Q: What is the target?

A: It is a cupin domain-containing protein from the Asgard group, or possibly one domain of it.

Q: Here are the sequences.

Target: MFEKRIEDLPEMDFRGIREDVASKVFGCTLVPTMASGIKITLTRVEPQGEFSTHKDQYHHVLYFLSGHGVGWLDSDEYEVKAGRAVRIPAGTLHGYRNNSSETMTLLTINIPADEI

Starting minibinder, 66 residues: SEEAFELKKYIFLVFVWLLKEYPNIPGLKKDLKIQFKRLVGKDFPDVDPDNITAEEMKEIIEKYRN

A model of the two together, with the target as the first chain:
Amino acid sequence: MFEKRIEDLPEMDFRGIREDVASKVFGCTLVPTMASGIKITLTRVEPQGEFSTHKDQYHHVLYFLSGHGVGWLDSDEYEVKAGRAVRIPAGTLHGYRNNSSETMTLLTINIPADEI
Amino acid sequence: SEEAFELKKYIFLVFVWLLKEYPNIPGLKKDLKIQFKRLVGKDFPDVDPDNITAEEMKEIIEKYRN
């Protein structure tokens, strides 16, 4: 039976992600990997949390929902703010940091680089 | 809550964007409709992602408030 479900962000199962390169960064899978290979995660970054510079083999799209901070793509720096979207081609060095006292929240979309 | 509404809003916007960017992925629209119903609790509207206006999106999004 398909169940209708709507959850508030605080009640979702957030777990630490990529702890080798991230501090105080947590994720909750919203859309499990679909047949296309696309996956969508809700990511939460606590104050002073950081996803340090790294790269991925997939395309990555960030949709910032709330909070403030700084992000980077290779040598380009940008301000994190609600409503900002960032497209990160596979292999691009990137990261972001919550330099505020409020939680930063974003949608992260993984898109296979080989199959789209 | 405002947090839940904002999440539903961005889910809608992301799903419309995905359909616009990847119109030819087999089964994507079907998968997104299933996921949208699960996450938002409403049917994904039958929109034309290439031609939907900001006003039309705003009208649809307001239906997700509560």

What is the site like?

A: It is largely hydrophobic. The target's strands supply L30, V31, I40, V61, Y63, L65, R87, L107, I109 and I111, and its loops add P32, M34, A35, S36, I38 and I116. All structures and binding outcomes here are model outputs, not measurements. Each trial changes the binder's parent sequence, the best design up to that point.

Q: I25, in a binder loop, rests against target S36. Would I25Q hurt binding?

A: No, it is predicted to help, and it is carried forward. Q25 still touches S36, and a polar side chain may suit that small polar neighbour better.

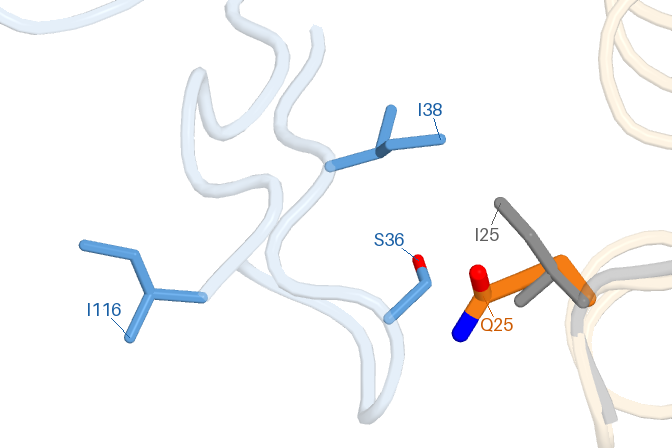
I25Q near target S36, I38 and I116, with the old side chain gray, the new one orange and target residues blue. These views use one predicted model apiece and draw its polar contacts as dashes; a bond that most other predictions lack is treated as absent in the text.

Q: Y10, in the binder's first helix, lies against target Y63 and L65. Does Y10N undermine the parent sequence?

A: No, it improves predicted binding and is kept. N10 retains both neighbours and adds a hydrogen bond to Y63, the likely source of the gain.

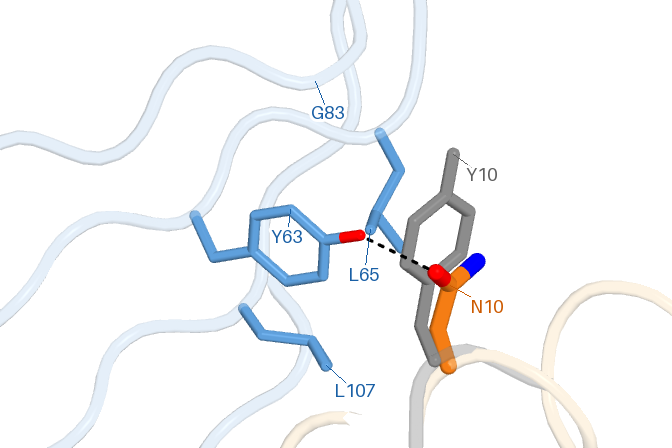
Y10N beside target Y63, L65 and L107.

Q: K58, in the third helix, has no steady target contact. How would a binder carrying K58D fare?

A: Likely worse than the parent sequence. D58 makes no contact either, but the binder shifts, and its Y22 and Q25 lose target I116. The charge reversal presumably acts indirectly.

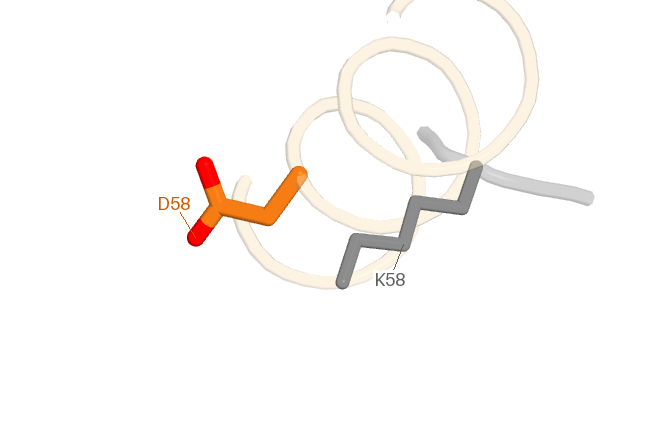
K58D, with the old binder laid onto the new pose and no target residue close enough to draw.

Q: N10 hydrogen-bonds to target Y63 and touches L65. Would N10K bind better or worse?

A: Worse, by prediction. Lysine reaches both residues but loses the hydrogen bond, and its charge may sit poorly beside them.

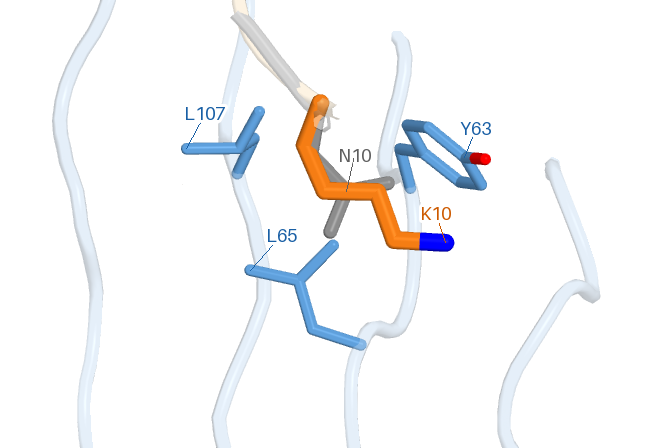
N10K beside target Y63, L65 and L107.

Q: G41, in a binder loop, has no lasting target contact. How does G41F affect recognition?

A: Predicted recognition suffers greatly. F41 finds no partner, while binder W17 loses target V61 and binder L39 loses target L30. The loop may need a backbone shape that glycine adopts easily.

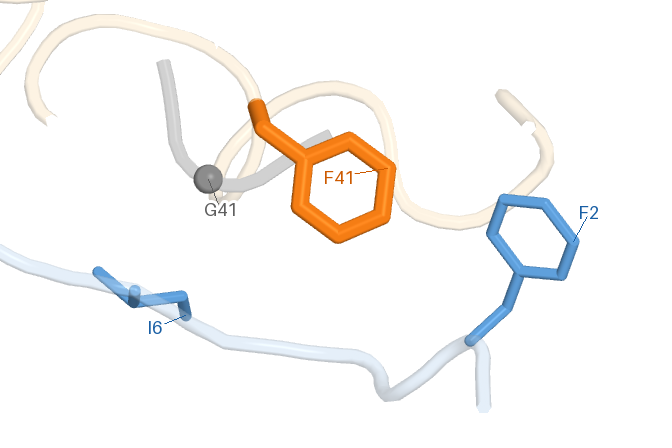
G41F near target F2 and I6.

Q: Q35, in the second helix, sits against target V31. What happens to binding with Q35K?

A: It likely drops sharply. The binder can no longer be placed with confidence, so its contacts are unknown. A positive charge may be unwelcome beside hydrophobic V31.

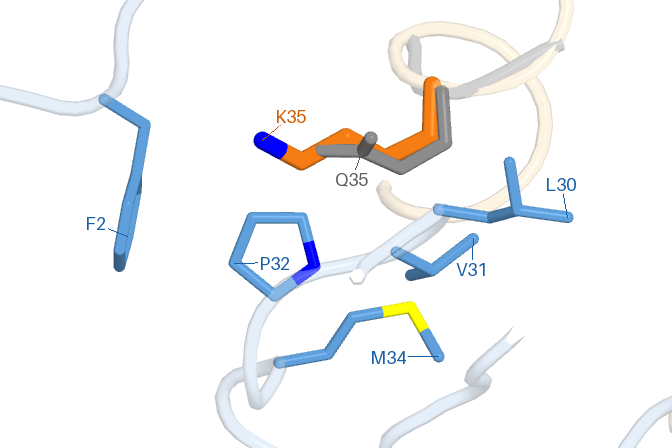
Q35K laid onto the earlier design's pose, near target L30, V31 and M34.

Q: A4, in the first helix, has no steady partner on the target. Would A4V hurt?

A: Yes, it is predicted to. V4 reaches target L9, but the binder shifts and its F15 leaves target V31 and I40. The new contact seems a poor trade.

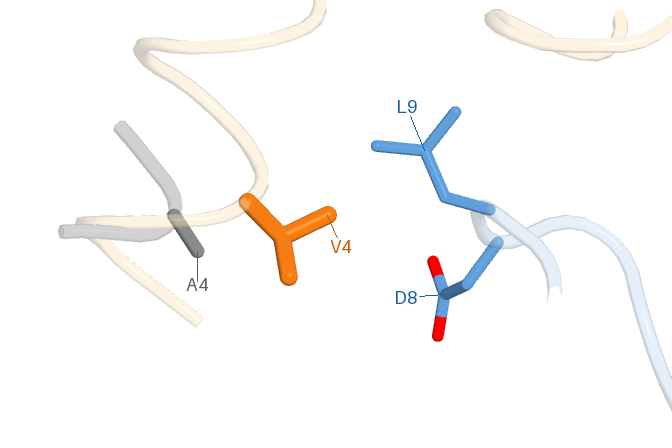
A4V near target D8 and L9.

Q: Y22, in the loop after the first helix, touches target I111 and I116. Does Y22M undermine the parent sequence?

A: Yes, severely in the prediction. M22 keeps I111 but swaps I116 for target I38, and binder N10 loses its hydrogen bond. A flexible chain may brace this patch less well than a ring.

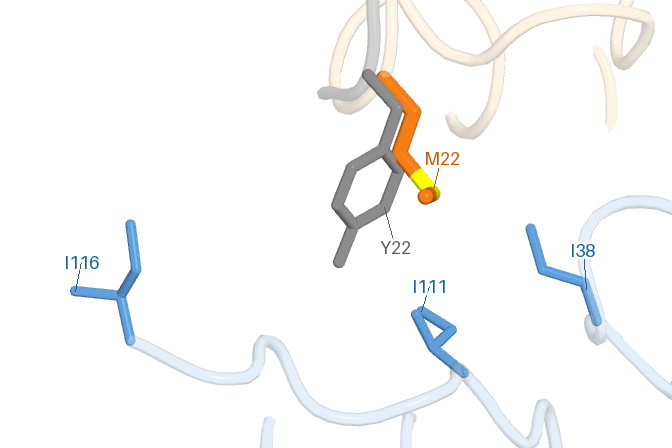
Y22M among target I38, I111 and I116.

Q: E2, in the first helix, has no steady contact, while Q25 touches target S36 and I116. How would the binder fare with E2D and Q25S together?

A: Likely better, and both are carried forward. D2 stays clear of the target, S25 only grazes S36 and I116, and binder L28 gains target I38. A smaller residue at 25 may let the loop settle, but neither replacement can be credited alone.

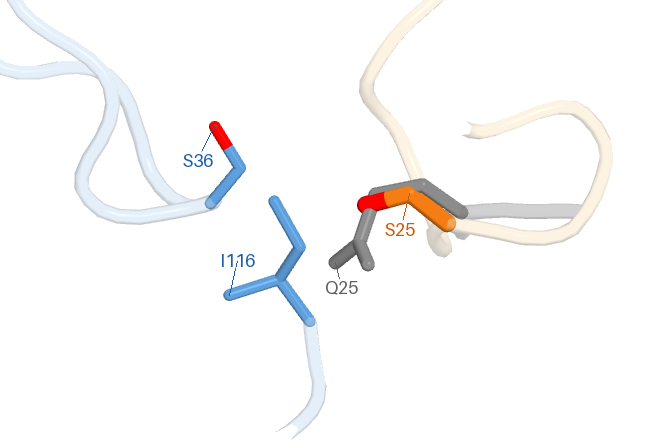
Q25S near target S36 and I116.

Q: L13, in the first helix, just brushes target Y63, and Y22 meets target I111 and I116. Would L13I with Y22F bind better or worse?

A: Neither; predicted binding is about the same, so the parent sequence stays. I13 rests against Y63, and F22 keeps both isoleucines and adds target I38. The tyrosine hydroxyl looks dispensable, though the replacements could offset each other.

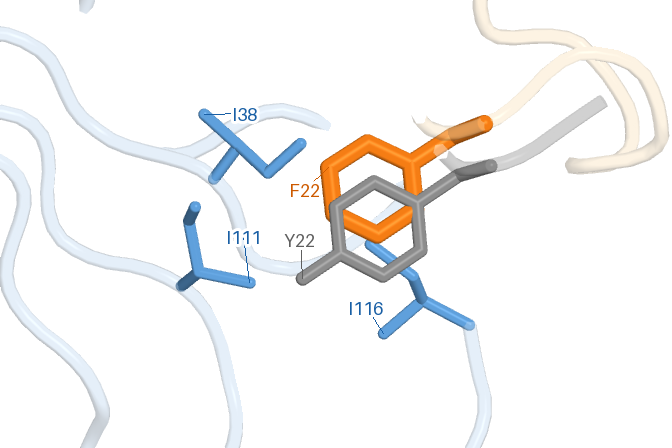
Y22F among target I38, I111 and I116.

Q: L19, in the first helix, makes no steady target contact. What does L19S do to recognition?

A: Recognition is expected to suffer. S19 makes none either, but binder F15 loses target I40 and binder L18 loses target I38. Leucine may support the helix that presents them.

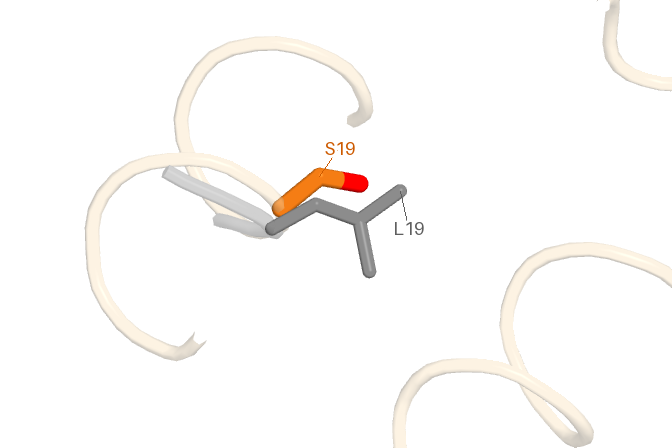
L19S, with no target residue close enough to draw.

Q: Q35 lies against target V31. What happens to binding with Q35H?

A: It likely stays put, and Q35 remains. Histidine keeps V31 and adds target M34. Being polar but mostly uncharged, like glutamine, may explain why it fits where lysine does not.

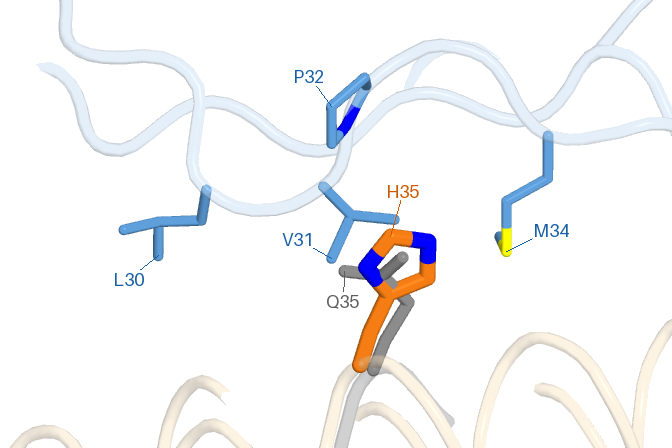
Q35H near target V31, P32 and M34.

Q: E21, in the first helix, forms a salt bridge with target R87, and L39, in the second, touches target L30. Would E21A with L39F hurt?

A: Yes, the pair is predicted to hurt. The salt bridge disappears, F39 moves to target V31, and binder F15 loses target V31 and I40. The missing charge, the added bulk or both could be responsible.

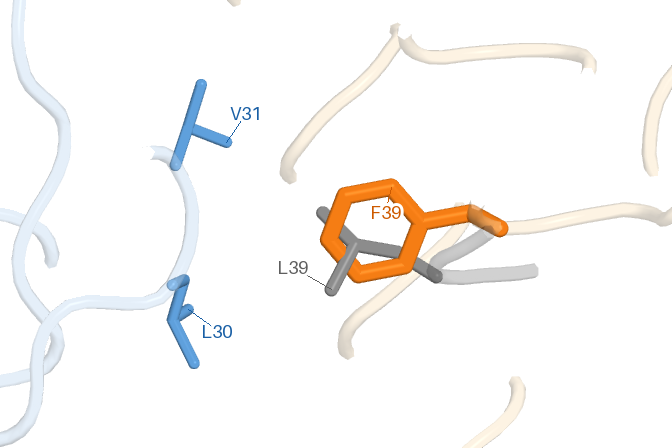
L39F beside target L30 and V31.

Q: In the first helix, F15 contacts target V31 and I40, and L18 contacts target I38. Do F15W and L18F together undermine the parent sequence?

A: Yes, predicted binding is far worse, and no reliable placement emerges. The larger side chains may overfill the space, though their separate effects are unknown.

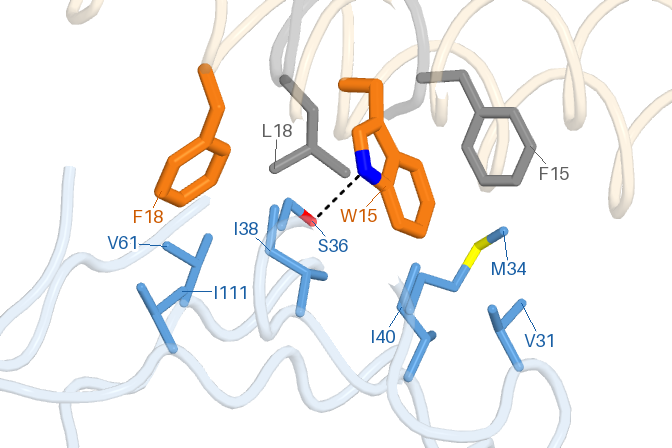
F15W and L18F near target V31, M34, I38 and I40.

Q: N10 touches target L65 and hydrogen-bonds to Y63. How would a binder carrying N10F fare?

A: Likely worse. F10 touches both but cannot form that bond. Tyrosine and lysine also lack it in their models, which suggests why asparagine outdoes all three.

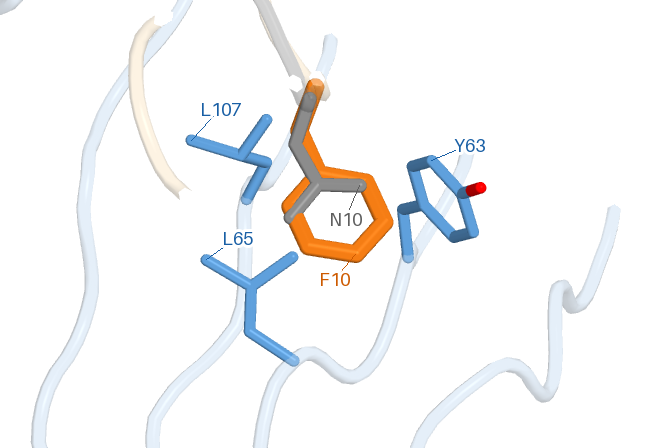
N10F beside target Y63, L65 and L107.

Q: P26, in a binder loop, skims target I116. Would P26F bind better or worse?

A: Far worse, according to the model. F26 holds no steady contact, the binder shifts, and its L28 loses target M34 and I38. Proline's rigidity probably shapes the loop.

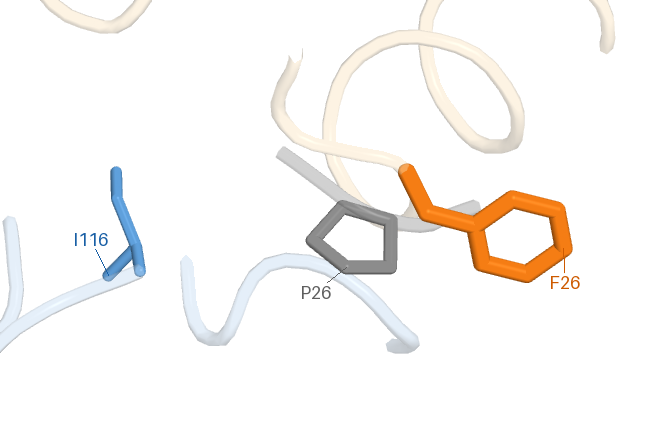
P26F near target I116.

Q: Y22 rests on target I111 and I116. How does Y22L affect recognition?

A: Computed recognition falls steeply. L22 keeps only I116, and binder L18 loses target I38. As with methionine, hydrophobicity without a ring seems insufficient.

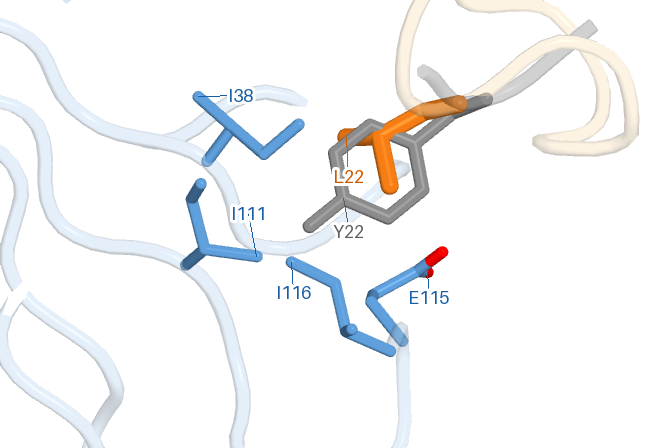
Y22L near target I38, I111 and I116.

Q: R38, in the second helix, hydrogen-bonds to the backbone of target L30. What happens to binding with R38E?

A: It likely stays level, and R38 is retained. E38 loses that bond and only brushes target R5, while binder E3 gains a salt bridge with target R44. The bond may be dispensable, or the new contacts may compensate.

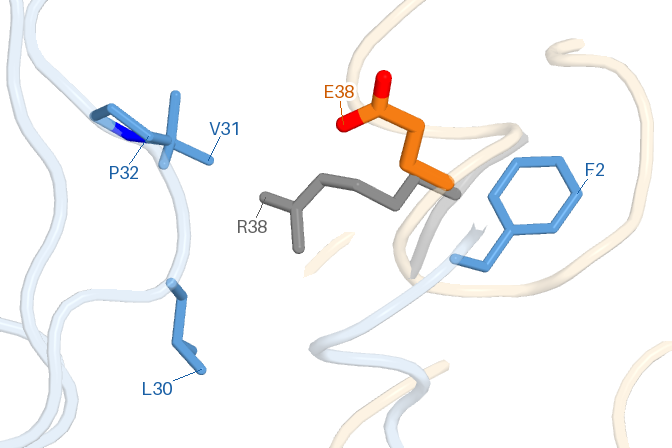
R38E near target F2, L30, V31 and P32.

Q: Which design is best overall?

A: The one carrying E2D, Y10N and I25S, the last reached by way of glutamine. It is predicted to bind far better than the start, with a confidently modelled interface.

Final sequence: SDEAFELKKNIFLVFVWLLKEYPNSPGLKKDLKIQFKRLVGKDFPDVDPDNITAEEMKEIIEKYRN

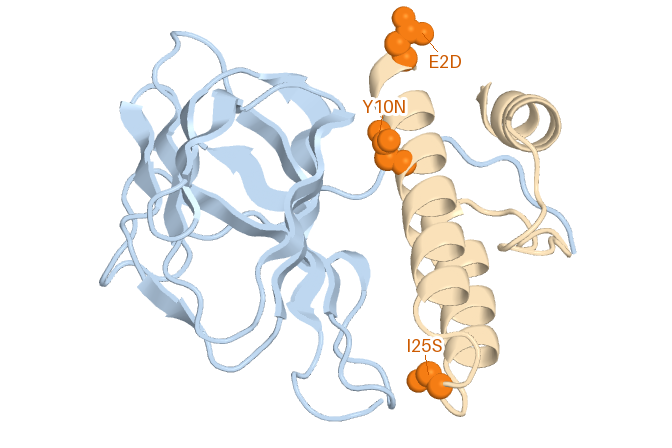
The final complex, with the target pale blue, the binder pale orange and side chains that differ from the start as orange spheres.

Q: What does this target want from a binder?

A: The predictions favor a hydrophobic face with a few well-placed polar groups. On the binder's first helix, V14 covers target Y63 and I109, F15 covers V31 and I40, W17 meets V61, R87 and I111, and L18 meets I38. On the second, binder L28 and L32 lie against target M34, and L39 against target L30.

They favor asparagine at binder position 10 to hydrogen-bond with target Y63, an aromatic ring at 22 against target I111 and I116, a polar residue at 25, and glutamine or histidine at 35. The salt bridge from binder E21 to target R87 seems worth keeping, though no trial isolates it, while position 38 tolerates either charge.

They disfavor lysine at 10 or 35, methionine or leucine at 22, and enlarging 15 and 18 together. They also favor leaving binder A4, L19, P26, G41 and K58 alone, since the replacements tried there weaken predicted binding even though these residues make little or no target contact.